Side-chain replacements in a nanobody against HypA

Target, the bacterial hydrogenase maturation factor HypA: MHELSIALNLVEIVEEAARRAGAECVVAVHLRLGAMSGVVREALEFCFPLAAQDTLLADARLEIEMVPLVLACEPCGREVRPAKGSFRCPFCGTPSAQICQGRELEVSGIEVPDSEPTVEEAETSACSGSEMDDRPGTADGKRDVGR

Starting binder, a nanobody (VHH): EVQLLESGGGLVQAGDSLRLSCAASGRTFSTSAMGWFRQAPGKEREFVAAIAWSDGSTYYADSVKGRFTISRDNAKNTVYLQMNSLKPEDTAIYYCAAGLIFEPLGVDREKYYNYWGQGTQVTVSS

Predicted starting complex, target first:
């Protein structure tokens, strides 16, 4: 399935970005999806939670902004939105292959929790919300640093 | 499916210029970014430059900023890397890469790219 492959790739890219930022989970992914991207929004939305299982995105929302087709019309000297299914300027009728927008498949944002303690075996983040904090204890405090 | 073919490599002297080309074929309309990586002998492959389809934004590794310029010709489905003021340290196999999904903070990562060329050798002698 094409959209499943896209969803798997999206999850892989976003998970890598989140790990580089030191995040342990992702709250939301913001995606700009062009009308001419070749990707069906509803199919991608269906595939995303399947692709996100057992990843940092397991509980993430996918927020999609649809981007309409816009063409450059040289005779009119302006950008135009053609009628659905058309590549013609609605004002002069001239066909255009100059796509100004509508091919997008791009991540516009990744939301992570504001701050989290580093917890190697526990999932205490806002993304999971179900695990208790599992801190190793010392007699003097919560965490030892600088040893 | 996208196929990438690099060309323009060769042997040059320090201070010289070269222009690499990457011709893309297949479903090229589905790619959102293209870039260049390089691998010197005995080293890991590293990011060089990338260009986004949507707005033409360009990205460069610090080691090549000001010397290298990435550009594209959408009509020919070709991406170029103009390499000026070449140094012996630029000696490497240069790979063209293409990604389906554009993520601006991740363009320097190999995992970002779905398709790779076979590479072209650039050798800069002192």
């Amino acid at each position: 399935m094409h959209e499943l492959s896209i969803a798997l790739n999206l999850v892989e890219i976003v998970e890598e970005a989140a790990r580089r930022a030191g995040a342990e989970c992702v709250v939301a992914v913001h995606l700009r999806l062009g009308a001419m991207s070749g990707v069906v929004r509803e199919a991608l939305e269906f595939c995303f939670p399947l692709a996100a299982q057992d990843t940092l995105l397991a509980d993430a929302r996918l927020e999609i902004e649809m981007v309409p087709l816009v063409l450059a019309c040289e005779p009119c000297g302006r950008e135009v939105r053609p009628a659905k299914g058309s590549f013609r300027c609605p004002f002069c009728g001239t066909p255009s292959a100059q796509i100004c927008q509508g091919r997008e498949l791009e991540v516009s944002g990744i939301e992570v929790p504001d701050s989290e303690p580093t917890v190697e075996e526990a999932e205490t983040s806002a993304c999971s919300g179900s695990e208790m904090d599992d801190r190793p204890g010392t007699a003097d405090g919560k965490r030892d640093v600088g040893r | 499916e996208v196929q990438l073919l690099e060309s323009g490599g060769g042997l040059v002297q320090a201070g010289d210029s070269l222009r690499l080309s990457c011709a893309a074929s297949g479903r090229t309309f589905s790619t959102s970014a293209m870039g260049w990586f390089r691998q010197a002998p005995g080293k890991e492959r590293e990011f060089v430059a990338a260009i986004a389809w949507s707005d033409g934004s360009t990205y460069y590794a610090d080691s090549v900023k000001g010397r290298f310029t990435i550009s594209r010709d959408n009509a020919k489905n070709t991406v170029y890397l103009q390499m000026n003021s070449l140094k012996p340290e630029d000696t490497a196999i240069y790979y063209c890469a293409a990604g389906l999904i554009f993520e601006p903070l991740g363009v320097d990562r190999e995992k970002y790219y779905n398709y790779w060329g076979q590479g072209t050798q650039v050798t800069v002698s002192s």

The site on HypA spans a helix running through Asn9, Ile13, Glu16 and Arg20, a strand carrying Leu105, Glu106 and Val107, and loops that include Ser37 and Arg103. The nanobody meets it with CDR1, CDR2 and CDR3. Residues are numbered sequentially along each chain, not by an antibody convention.

All structures and outcomes here are computed predictions of the interface, not measurements. Each design makes one replacement in the reference, the best binder so far, which is initially the starting sequence.

Design 1. I101E replaces a CDR3 isoleucine that nestles against Asn9, Leu10, Ile13 and Leu105 of the target. The modelled interaction gets much weaker, and the reference stands. No reliable binding arrangement emerges for the variant. The likely cause is that a carboxylate must shed water to enter this largely nonpolar patch, with no positive partner to repay the cost.

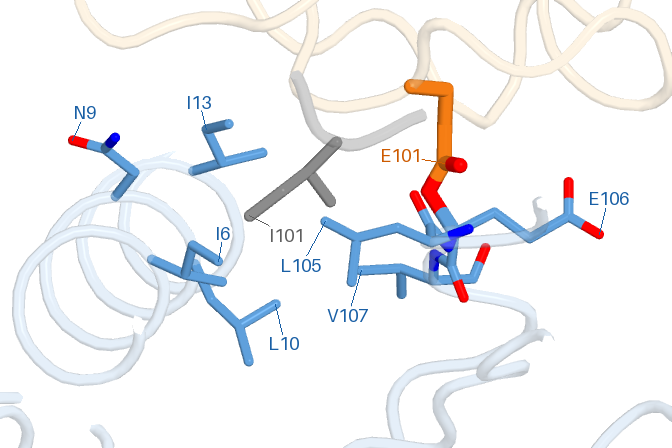
I101E near target Ile6, Asn9, Leu10, Ile13 and Leu105, with the old side chain gray, the new one orange and target residues blue. Here and below, any dashes link polar atoms that lie close in one sampled model; the description keeps to bonds found in a majority of the models.

Design 2. F29L alters a CDR1 residue whose backbone hydrogen-bonds to target Arg103. The replacement is predicted to diminish binding sharply and is dropped. The nanobody can no longer be placed with confidence. Leucine could make the same backbone bond, so that contact does not explain the result; the aromatic ring may help hold CDR1 in shape.

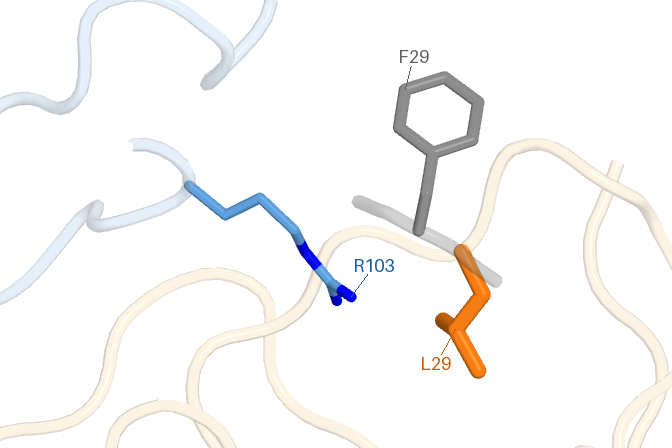
F29L, laid onto the reference pose, beside target Arg103.

Design 3. E103L exchanges a CDR3 glutamate that lies against target Ile13 and Val107. The modelled interaction gets stronger, and this design becomes the reference. Leucine touches the same residues, so the gain probably comes from a better chemical match: hydrocarbon now meets hydrocarbon, without a charge confined beside it.

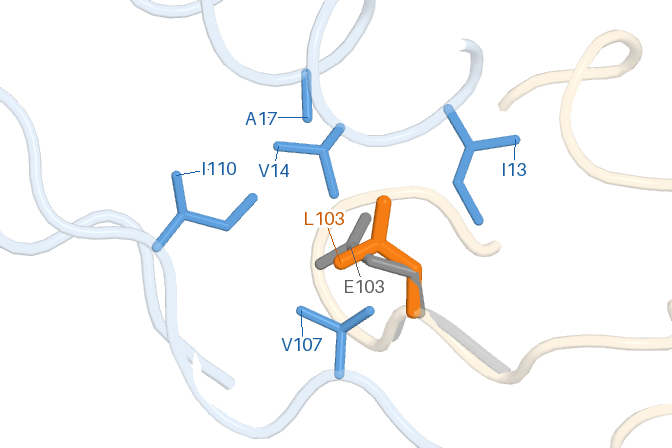
E103L among target Ile13, Val14, Ala17, Val107 and Ile110.

Design 4. S32R replaces a CDR1 serine that hydrogen-bonds to the backbone of target Leu105. This is predicted to boost binding and is carried forward. Arginine hydrogen-bonds to the backbone of target Ser37 and Arg103 while resting against target Leu105. Elsewhere, binder Leu103 gains contact with target Val14 and Ala17, and binder Ser54 loses its hydrogen bond to target Glu106. Arginine's reach and its several donor groups plausibly let it bridge loops that serine cannot.

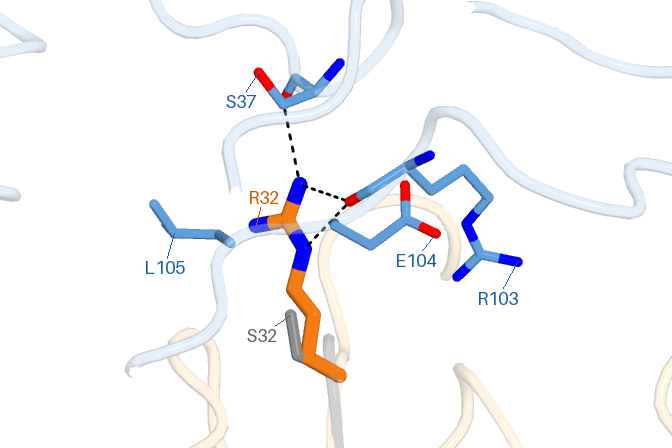
S32R with target Ser37, Arg103, Glu104 and Leu105.

Design 5. F29W enlarges the CDR1 ring, which in the current reference touches target Met36, Ile99 and Arg103 alongside its backbone bond to Arg103. Predicted binding is essentially unchanged, so phenylalanine stays. Tryptophan keeps the bond but not the packing, and binder Leu103 loses touch with target Val14 and Ala17. Taken with F29L, this suggests that a large aromatic residue matters here more than its particular contacts.

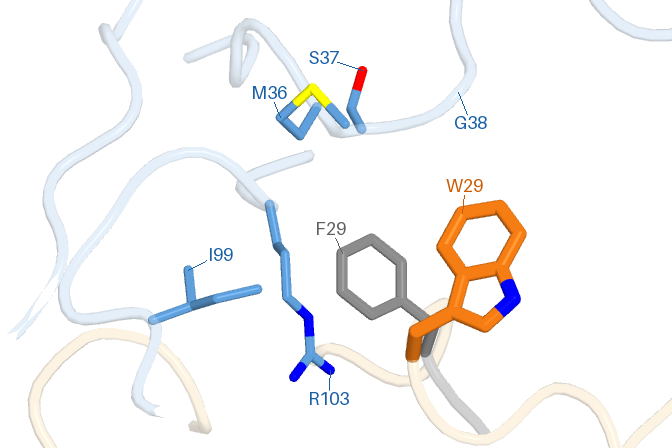
F29W near target Met36, Ser37, Gly38, Ile99 and Arg103.

Design 6. L105I changes the binder's Leu105 in CDR3, which touches target Val145 and Gly146 and makes a backbone hydrogen bond to target Arg20. The modelled interaction holds about level, and the reference is retained. Isoleucine gives up those contacts for one with target Ala17, while binder Leu103 parts from target Val14 and Ala17. The exchange appears to cost little overall.

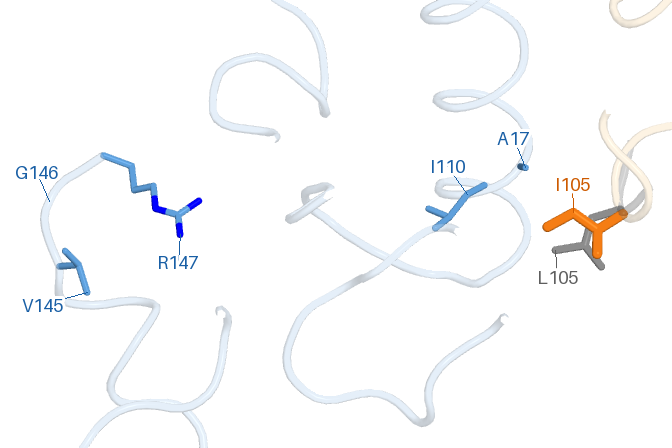
L105I with target Ala17, Ile110, Val145, Gly146 and Arg147.

Design 7. L105A trims the same binder leucine, with its contacts to target Arg20, Val145 and Gly146, down to a methyl group. There is no appreciable change in predicted binding, and leucine remains. Alanine preserves the backbone bond to Arg20 and loses the packing, which implies that leaning on this C-terminal stretch of HypA contributes little.

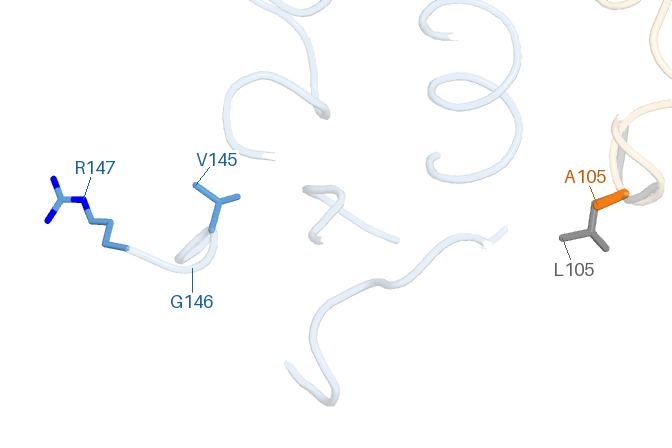
L105A beside target Val145, Gly146 and Arg147.

Design 8. L103P replaces the CDR3 leucine that sits against target Ile13, Val14, Ala17 and Val107. The modelled interaction becomes far weaker, and the variant is discarded. Proline finds no stable contact, and the nanobody shifts. Hydrogen bonds from binder Phe29, Phe102 and Asn114 to target Arg103, Val107 and Asn9, respectively, disappear. Proline's constrained backbone probably distorts CDR3 just where it pairs with the target strand.

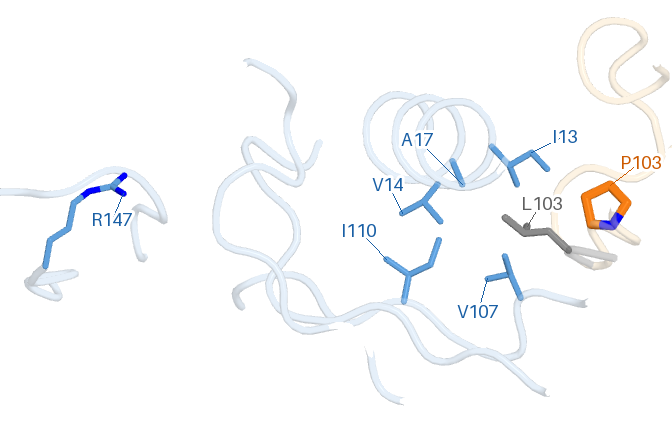
L103P among target Ile13, Val14, Ala17, Val107, Ile110 and Arg147.

Design 9. Y112H puts a smaller ring in place of a CDR3 tyrosine that rests on target Ile13. The replacement is predicted to boost binding and joins E103L and S32R in the reference. Histidine only grazes Ile13, and binder Leu103 loses contact with target Ala17. These contacts do not account for the improvement.

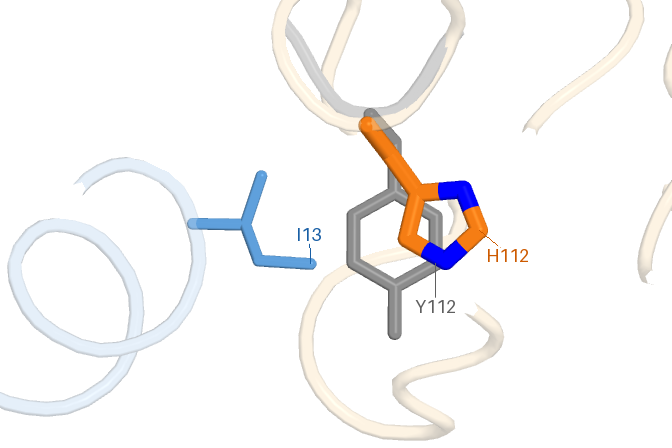
Y112H next to target Ile13.

Design 10. T31V swaps a hydroxyl for a methyl group at a CDR1 residue whose backbone hydrogen-bonds to target Arg103. The modelled interaction is about as strong as before, so threonine is kept. Valine makes only marginal contact with Arg103, and binder Trp53 no longer touches target Ile99. Neither lost contact seems essential, perhaps because other CDR1 residues also hold Arg103.

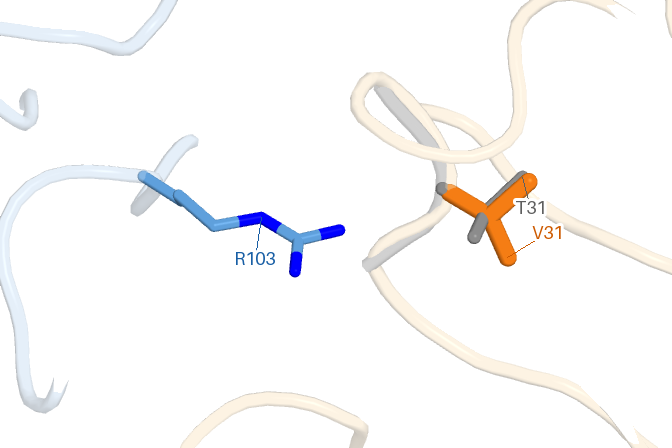
T31V next to target Arg103.

Design 11. L103M offers a more flexible side chain where the binder's leucine now touches target Ile13 and Val107. Predicted binding neither rises nor falls appreciably, and the reference stands. Methionine keeps these contacts and adds target Val14, while binder Leu105 reaches target Ala17. The patch apparently accepts either nonpolar chain, and the extra contacts bring no evident advantage.

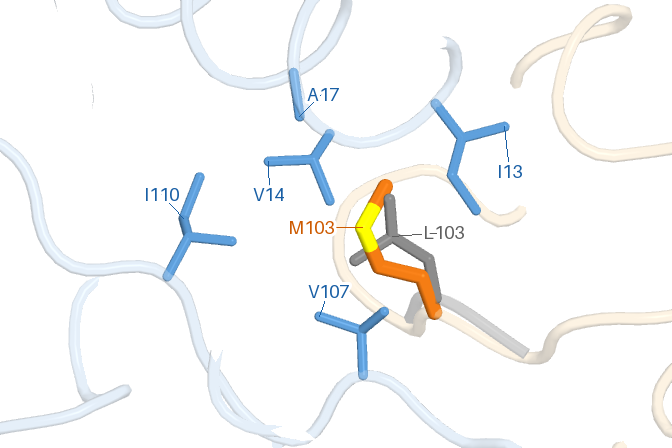
L103M among target Ile13, Val14, Ala17, Val107 and Ile110.

Design 12. F102R replaces a CDR3 phenylalanine that lies against target Glu106 and forms backbone-to-backbone hydrogen bonds with target Leu105 and Val107. A steep loss of binding is predicted, and phenylalanine stays. The variant yields no trustworthy model of the complex. Although arginine could in principle pair with Glu106, the flat ring may be needed to seat this segment along the strand.

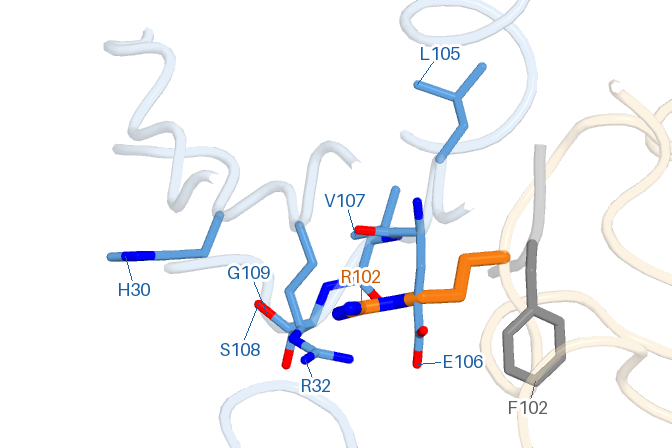
F102R, laid onto the reference pose, near target His30, Arg32, Leu105, Glu106 and Val107.

Design 13. P104L removes a CDR3 proline that only brushes target Val107. The modelled interaction stays much the same, and the replacement is not adopted. Leucine lies against target Arg147 and forms a backbone-to-backbone hydrogen bond with it. That residue ends the target chain and may be too mobile to offer a useful hold.

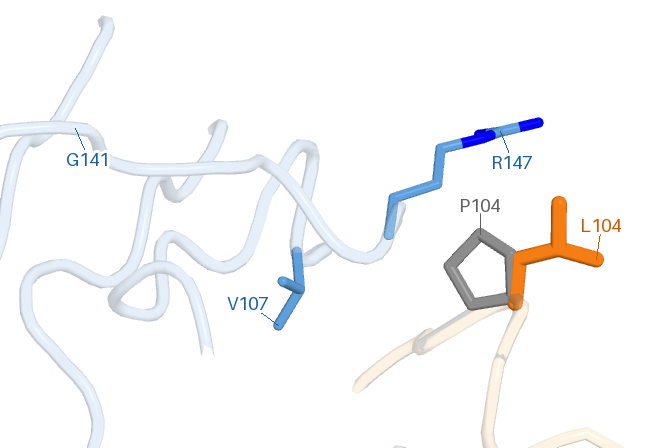
P104L with target Val107, Gly141 and Arg147.

Design 14. F102Y adds a hydroxyl to the binder residue that lies on target Glu106 and pairs with the backbone of target Leu105 and Val107. The effect on predicted binding is negligible, leaving the reference as it is. Tyrosine preserves all these contacts, and binder Ser54 regains its hydrogen bond to Glu106. Set beside F102R, this supports a preference for an aromatic ring here.

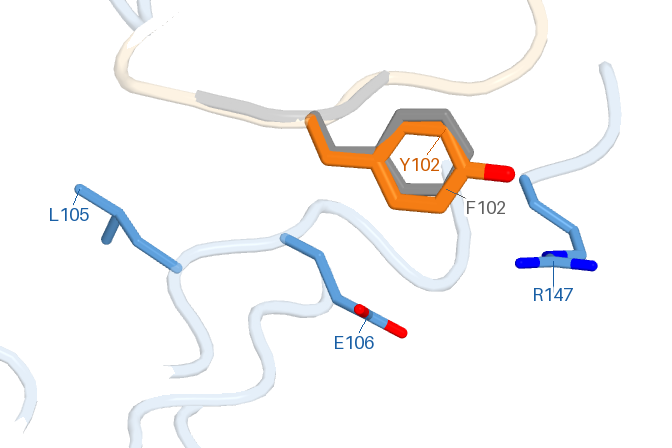
F102Y beside target Leu105, Glu106 and Arg147.

Design 15. K111S shortens a CDR3 lysine that lies against target Glu12 and Glu16. The modelled interaction is comparable to that of the reference, which keeps its lysine. Serine hydrogen-bonds to Glu16, and the bond between binder Ser54 and target Glu106 returns. A positive charge seems dispensable at this position despite its acidic neighbours.

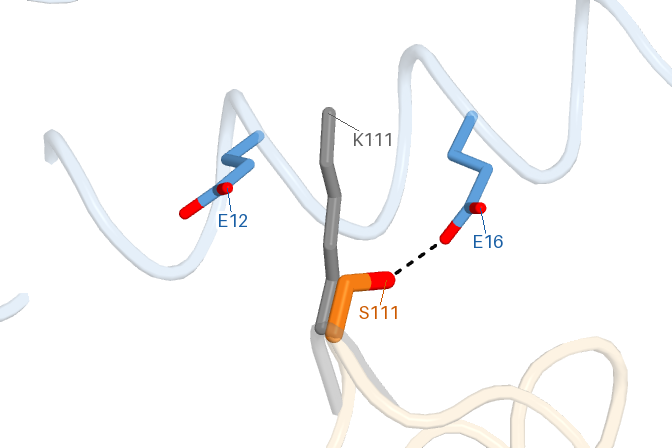
K111S facing target Glu12 and Glu16.

Design 16. L105F places a ring at the binder's Leu105, which now touches target Val145. Predicted binding remains about the same, and leucine is retained. Phenylalanine settles against target Ile110 instead. With isoleucine and alanine also tolerated, this position appears insensitive to the size of its nonpolar side chain.

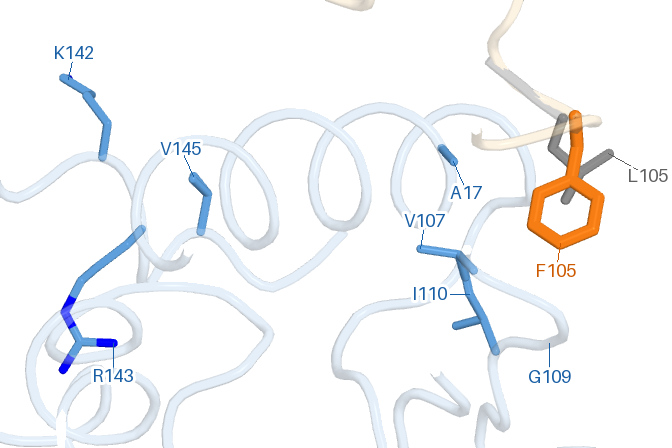
L105F near target Ala17, Val107, Ile110 and Val145.

The best binder overall is design 9, which combines S32R, E103L and Y112H. Its complex is modelled with confidence, and its predicted interaction is far stronger than that of the starting nanobody.

Final sequence: EVQLLESGGGLVQAGDSLRLSCAASGRTFSTRAMGWFRQAPGKEREFVAAIAWSDGSTYYADSVKGRFTISRDNAKNTVYLQMNSLKPEDTAIYYCAAGLIFLPLGVDREKHYNYWGQGTQVTVSS

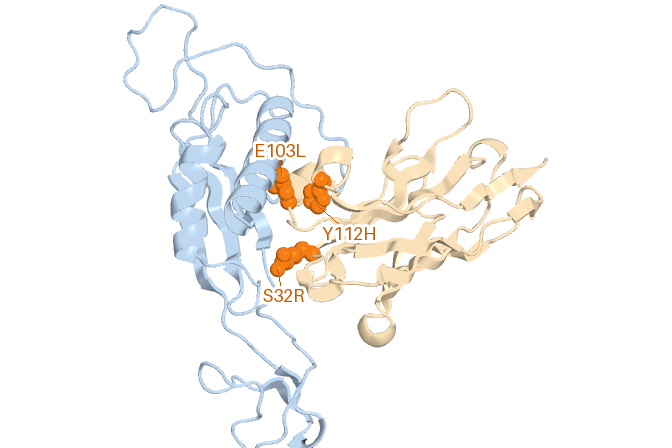
The whole final complex, with the target pale blue, the binder pale orange and the side chains that differ from the start as orange spheres.

Against HypA, the predictions favor an interface built around binder positions 101 to 103. Isoleucine at 101 covers target Leu10, Ile13 and Leu105, phenylalanine or tyrosine at 102 pairs its backbone with the target strand, and leucine or methionine at 103 covers target Ile13 and Val107. In CDR1 they favor an aromatic residue at 29 and arginine at 32, which reaches the backbone of target Ser37 and Arg103. Histidine is preferred to tyrosine at 112, for reasons the contacts leave open.

Binder Asp108 and Arg109 form salt bridges with target Arg20 and Glu16, and binder Asn114 hydrogen-bonds to target Asn9, but their importance is untested. Binder positions 31, 104, 105 and 111 tolerate the replacements tried without gain. The choices the predictions count against are glutamate at 101 or 103, arginine at 102, proline at 103 and leucine at 29.